# Nanobody mutations against a Brevibacillus lipoyl-binding domain

The target is a lipoyl-binding domain-containing protein from Brevibacillus.

Target sequence: MVLKDEIIARLAGTIQQISCQTGEYVQEGETLFVLVSQEGETIPVISRVSGKVGELEVELGEDVIAGMILTVVYME

Starting nanobody, numbered sequentially: EVQLVESGGGLVQAGESLRLSCAASGSVYGIKRMGWYRQPPGKQREGVAAIYSSGGAVYAESVKGRFAISKANAKNTVYLQMNSLRPEDTAVYYCKVVQRYGSYWGQGTQVTVSS

This is the structural model for those sequences.
Amino acid sequence: MVLKDEIIARLAGTIQQISCQTGEYVQEGETLFVLVSQEGETIPVISRVSGKVGELEVELGEDVIAGMILTVVYME
Amino acid sequence: EVQLVESGGGLVQAGESLRLSCAASGSVYGIKRMGWYRQPPGKQREGVAAIYSSGGAVYAESVKGRFAISKANAKNTVYLQMNSLRPEDTAVYYCKVVQRYGSYWGQGTQVTVSS
């Protein structure tokens, strides 16, 4: 069984920074994306688990909707 | 390459409905998600709704309960049903298709909601 954690945008906003890449191992607490909210707040999107980053679902500068998947972190 | 053809925009009164369509053609295999964005007059473009290949959908808070996104996989077509339209929904609406290696935008369709 493959355990995974979907990394989602909590708020609408724009992807300001991507700090991970597909296949990379990341630690719990590591920032994977930086989002700028509609109100201008900079929000780090942090992995809640340690694991391997899957396919990136968004690009730099993309406008995202609350609930959109940014990537998946696979634990094994 | 992917070409997107949007249709269904127009001028309506507040409270009325419109249905937007966006047909994708060309190299349409491997579509990950399709969605709608809008640019209100004098404002930045914002996301409205998106639907994943799995069928899961997400919506902007301002349109939840009023707008519904759907797709016809056999036609590579995404729809946006817009009910209970308000003047603040006035915008150019853009279709977006995301594939493995890139994304594509439609040219936009104007939706104007008068009070």

All structures and binding effects here are computed, and only experiments could confirm them.

## K32->R, G56->Y, Y101->G

How does a nanobody carrying these three mutations compare with the starting design?

It comes out far ahead in the prediction and becomes the incumbent, the design to beat. In CDR1, K32 forms salt bridges with the target's E55 and E57; R32 keeps the second and packs against E55. In CDR2, G56 has no stable contact, whereas Y56 hydrogen-bonds to the backbone of target G67 and lies against G67 and I69. Position 101 in CDR3 has no lasting contact either way. The new tyrosine plausibly drives the gain, though it is not tested alone.

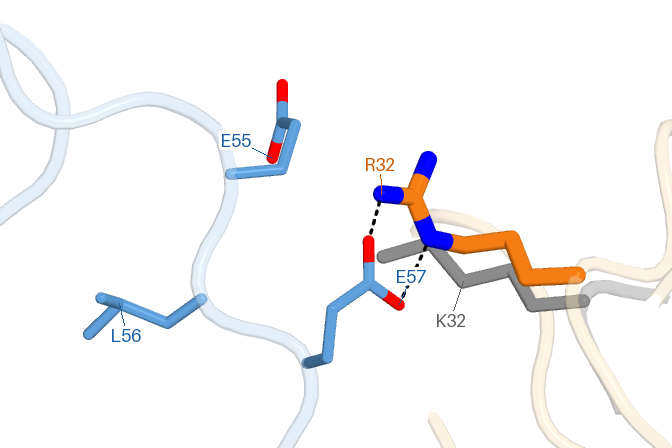
K32->R beside target E55, L56 and E57, with the old side chain gray, the new one orange and target residues blue. Each close-up shows one of several predicted models, with close polar atoms joined by dashes; some don't hold up in repeat predictions, and the text doesn't count them.

## R33->G, Y52->W, V58->I

What happens when a CDR1 arginine becomes glycine and two CDR2 residues grow?

Predicted affinity is far lower, so the incumbent stays. R33 bonds to the target's E57 backbone, pairs with E62 and contacts M68; glycine does none of this. Y52 hydrogen-bonds to the backbone of target I69, and V58 rests on I65 and G67. The mutant docks differently, with W52 on target V49, S50 and M75, and I58 on L3, D5 and M75. The larger side chains may not fit the original site.

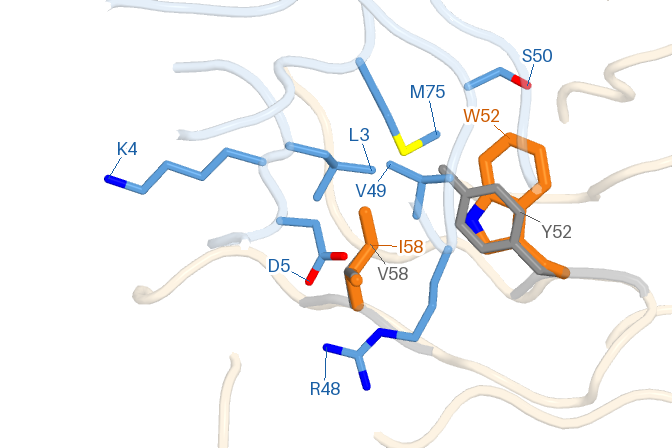
V58->I and Y52->W near target L3, D5, V49, S50 and M75, with the old binder overlaid on the new pose.

## V28->I, R33->M, R100->L

How does the incumbent fare with isoleucine at 28 and two arginines made hydrophobic?

This mutant comes out ahead in the prediction, and all three mutations carry forward. M33 gives up the arginine's contacts and only grazes target E57. In CDR3, L100 packs against target E55 in place of a salt bridge, while position 28 stays out of contact. In the framework, Y37 shifts its hydrogen bond from target D63 to E62, and the G47 backbone bonds to D63. Y56 loses its packing on target I69. The framework rearrangement may offset the lost charge pairs.

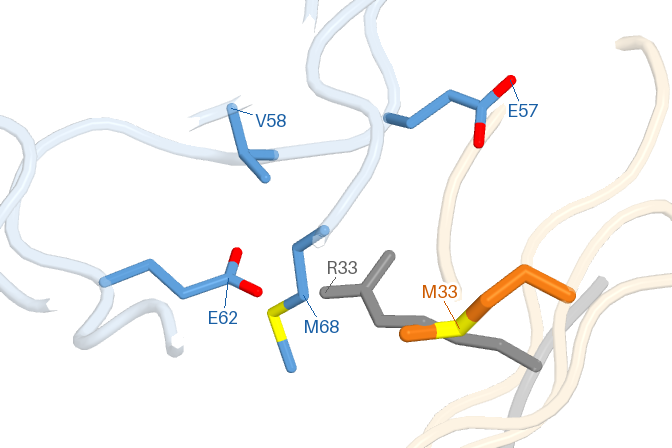
R33->M beside target E57, V58, E62 and M68.

## A57->T, G101->P

What do threonine in CDR2 and proline in CDR3 do?

Predicted affinity is higher, making this mutant the incumbent. Position 57 has no stable target contact, and P101 just brushes target E55, as glycine does. The binder's R32, however, gains a salt bridge with target E6 and packs against E57. Proline may stiffen CDR3 helpfully, but the mutated residues' own contacts do not explain the gain.

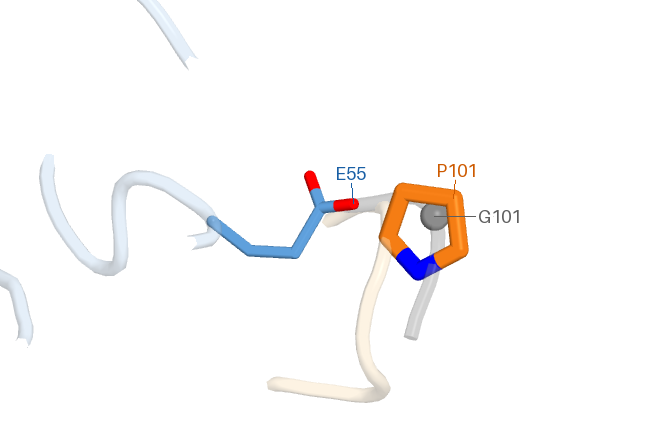
G101->P beside target E55.

## Y52->F, Y56->H, V58->I

What follows from three conservative mutations in CDR2?

The mutant falls far behind in the prediction and yields no reliable docking arrangement. In the incumbent, Y52 and Y56 hydrogen-bond to the target backbone at I69 and G67, with V58 against I65 and G67. Phenylalanine lacks a hydroxyl, histidine is shorter and isoleucine bulkier, so any of them could spoil the fit.

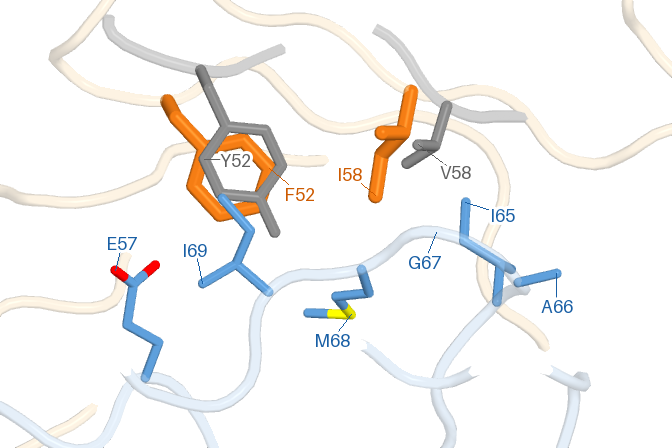
V58->I and Y52->F near target E57 and the I65 to I69 loop.

## Y56->W, V58->L, S103->G

How do larger residues at 56 and 58 perform alongside glycine at 103?

Predicted affinity is much lower. W56 loses the tyrosine's hydrogen bond and hardly reaches target G67. L58 lies on target G67 and M68, leaving I65. G103 drops the serine's faint contacts with target E57 and E59. The binder's L100 gains packing on E57, apparently too little to make up for the altered CDR2 fit.

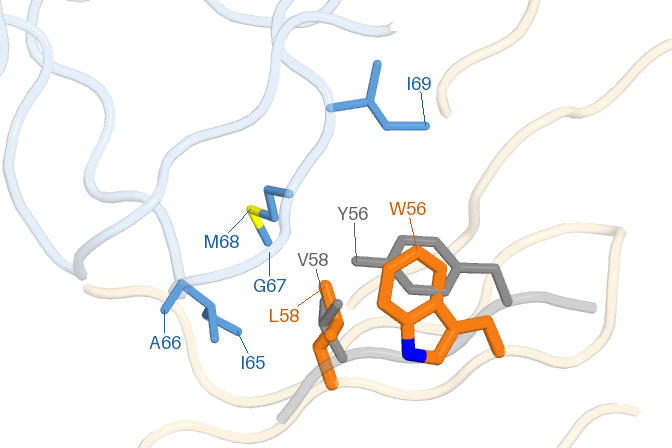
V58->L and Y56->W beside target I65, A66, G67, M68 and I69.

## Y52->F, V98->K, P101->G

What results from removing a hydroxyl, adding a CDR3 lysine and restoring glycine at 101?

The mutant comes out far behind in the prediction. Where V98 packs on target E57, K98 bonds to its backbone and forms a salt bridge with E62. But F52 loses the hydrogen bond to target I69 and settles on M68, while G101 leaves E55. The binder's R32 also loses target E6, and Y37 bonds to D63 instead of E62. One new charge pair seemingly cannot repay these losses.

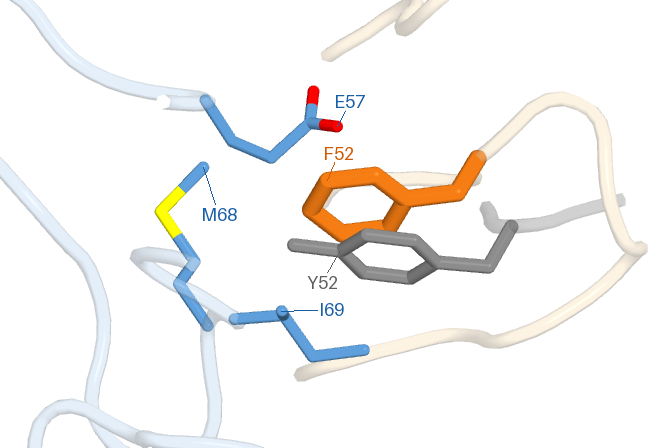
Y52->F near target E57, M68 and I69.

## V58->G, Y59->V, P101->R

How does shrinking two CDR2 residues work out with arginine at 101?

Predicted affinity drops sharply, and the complex cannot be modelled with confidence. Glycine removes the side chain that covers target I65 and G67, a plausible cause. The incumbent's Y59 and P101 only skim target I65 and E55, though they might help shape their own loops.

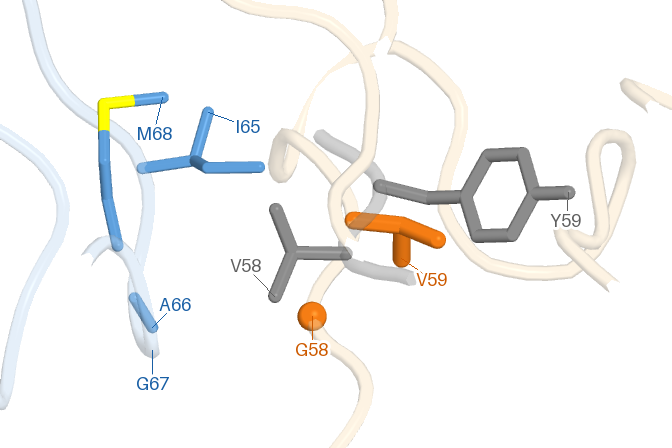
V58->G and Y59->V beside target I65, A66, G67 and M68.

## Y52->E, Y56->D

What happens when both of these CDR2 tyrosines become acidic?

The prediction puts this mutant far behind, with no dependable pose. The rings that cover target I69 and G67 are gone. Carboxylates cannot donate hydrogen bonds as tyrosine does, and this acidic target probably repels them.

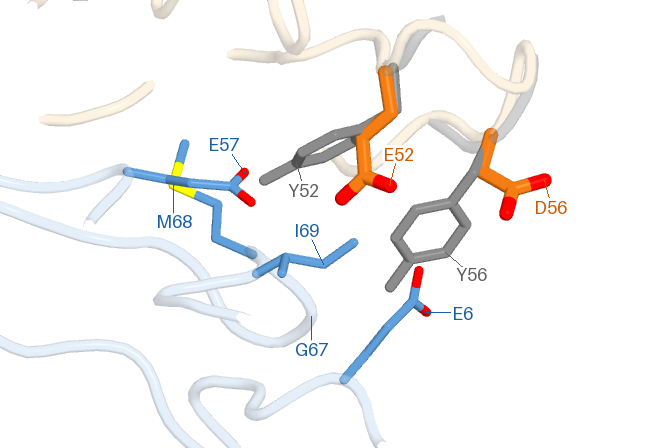
Y52->E and Y56->D near target E6, E57, G67, M68 and I69, overlaid on the incumbent's pose.

## R32->M, A50->N, Y59->I

How does methionine at 32 fare together with two CDR2 mutations?

Predicted affinity is far lower, and the docking is uncertain. Neutral methionine cannot reproduce R32's salt bridges with target E6 and E57. The binder's A50 and Y59 touch target M68 and I65 only lightly, so the lost charge is the likelier cause.

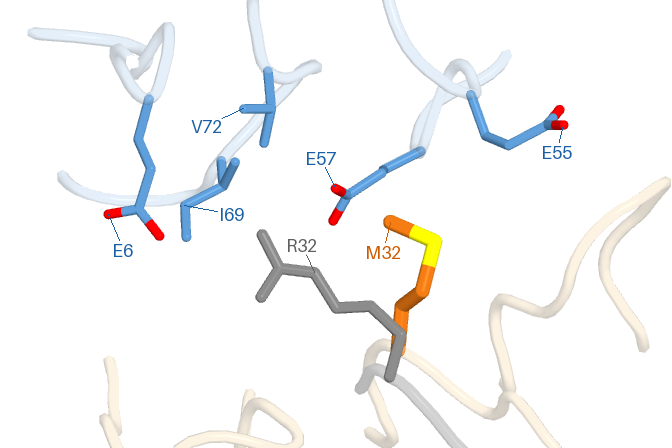
R32->M near target E6, E55, E57, I69 and V72, overlaid on the incumbent's pose.

## Y56->E, P101->Y

What is the effect of glutamate at 56 with the original tyrosine at 101?

This pair lands far behind in the prediction. E56 loses both the hydrogen bond and the packing at target G67. Y101 grazes target E55 just as proline does, but the binder's R32 loses its bridge to E6 and packing on E57, and L100 leaves E55. Either mutation could contribute.

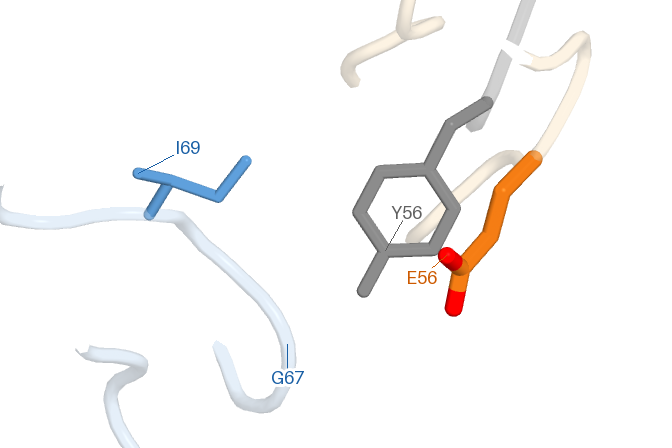
Y56->E near target G67 and I69.

## A50->P, V98->I, L100->V

How do three swaps among nonpolar residues turn out?

Predicted affinity is much lower. P50 packs on target I65 and M68, where alanine only brushes M68. I98 and V100 keep their predecessors' packing on target E57 and E55, and the binder's E46 now meets target D63. The contacts offer no clear explanation, although proline might strain the backbone.

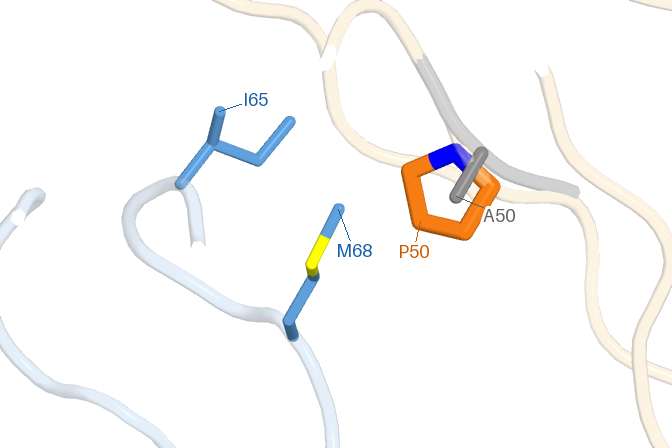
A50->P beside target I65 and M68.

## Y52->L, L100->N

What comes of an aliphatic residue at 52 and a polar one at 100?

The mutant comes out far behind in the prediction and binds in another pose. L52 sits on target V49 instead of bonding to I69, and N100 loses the leucine's packing on target E55. Both original contacts may help hold the nanobody in place.

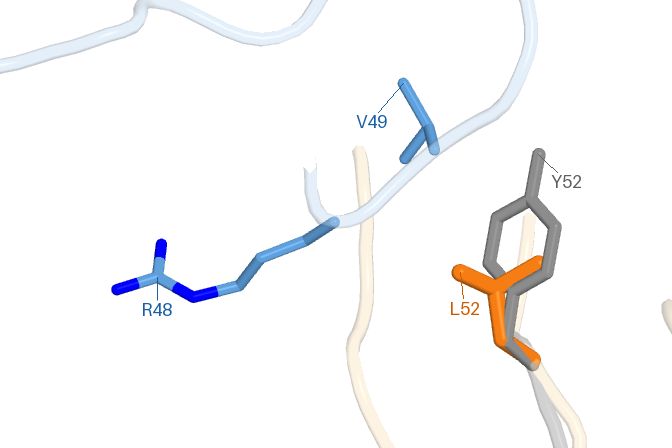
Y52->L near target R48 and V49, with the old binder overlaid on the new pose.

## Y59->W, K96->L

How does tryptophan at 59 combine with leucine at 96?

Predicted affinity is far lower, and no convincing pose emerges. In CDR3, K96 hydrogen-bonds to the target's E57 backbone and pairs with E62, neither of which a leucine side chain can do. That probably matters more than Y59's slight contact with target I65.

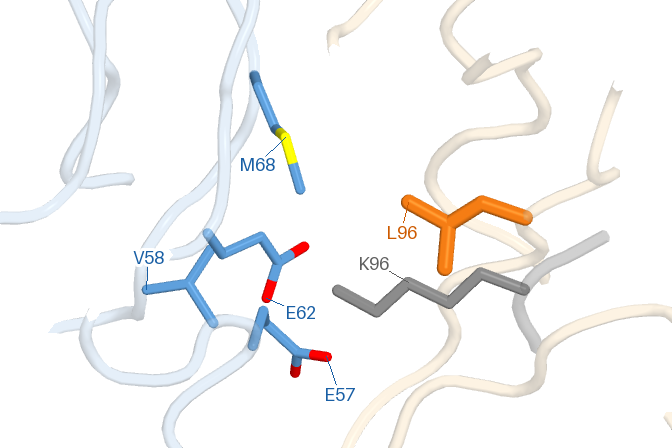
K96->L beside target E57, V58, E62 and M68.

## R32->M, Y59->K, K96->D

What happens when positions 32 and 96 lose their positive charges and 59 gains one?

This mutant finishes far behind in the prediction, without a trustworthy pose. M32 cannot form salt bridges with target E6 and E57, and D96 would put negative charge beside target E62. K59 replaces a residue near hydrophobic target I65, where it seems unlikely to compensate.

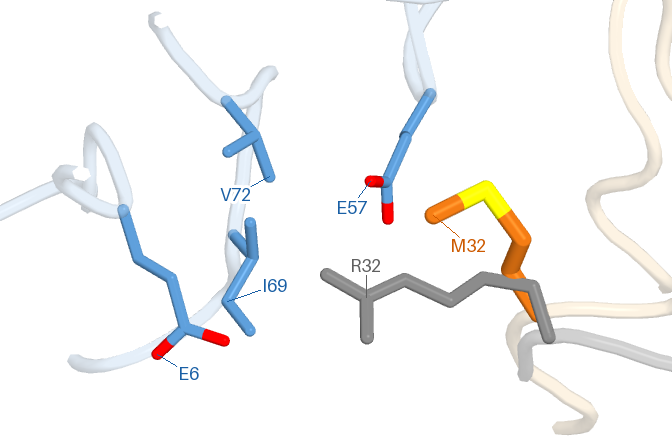
R32->M near target E6, E57, I69 and V72, overlaid on the incumbent's pose.

## R32->H, Y52->W

How do histidine at 32 and tryptophan at 52 compare with the incumbent's residues?

Predicted affinity is much lower, and the pose moves. H32, shorter and mostly neutral, keeps no stable contact in place of the bridges to target E6 and E57. W52 leaves target I69 and only grazes E6. Losing both anchors plausibly lets the nanobody slide.

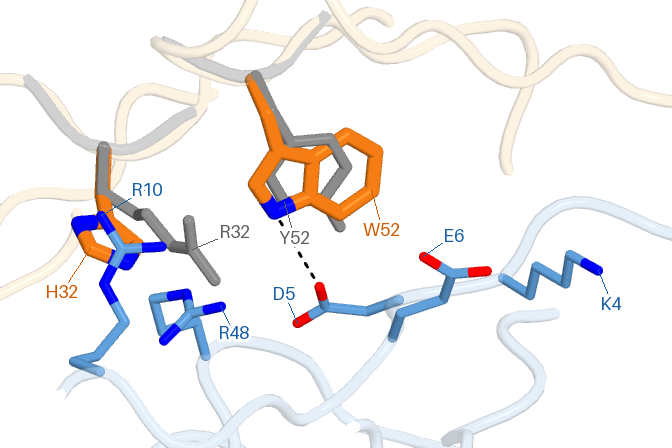
R32->H and Y52->W near target K4, D5, E6, R10 and R48, with the old binder overlaid on the new pose.

## What this target wants from a binder

The best design carries V28->I, K32->R, R33->M, G56->Y, A57->T, R100->L and Y101->P. It has a confidently modelled interface and comes out far ahead of the start in the prediction.

Its sequence: EVQLVESGGGLVQAGESLRLSCAASGSIYGIRMMGWYRQPPGKQREGVAAIYSSGYTVYAESVKGRFAISKANAKNTVYLQMNSLRPEDTAVYYCKVVQLPGSYWGQGTQVTVSS

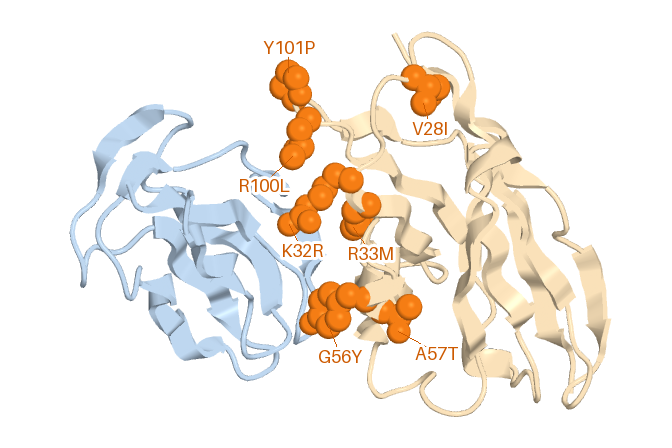
The final complex, with the target pale blue, the binder pale orange and side chains that differ from the start as orange spheres.

Every mutant combines mutations, so individual roles remain inferences. Against the target's I65 to I69 loop, the predictions favor binder Y52 and Y56, which combine ring packing with hydrogen bonds to the target backbone, and a compact V58. Against the acidic surface, they favor R32 reaching target E6 and E57, and K96 reaching E62. Framework Y37 and G47 add hydrogen bonds to target E62 and D63.

Positive charge is not needed everywhere: the best design has methionine at 33, and its nonpolar V98 and L100 pack against target E57 and E55, with proline alongside at 101. The predictions argue against replacing Y52 or Y56, even with other aromatics, resizing V58, adding acids to the contact surface, or removing the charge at 32 or 96.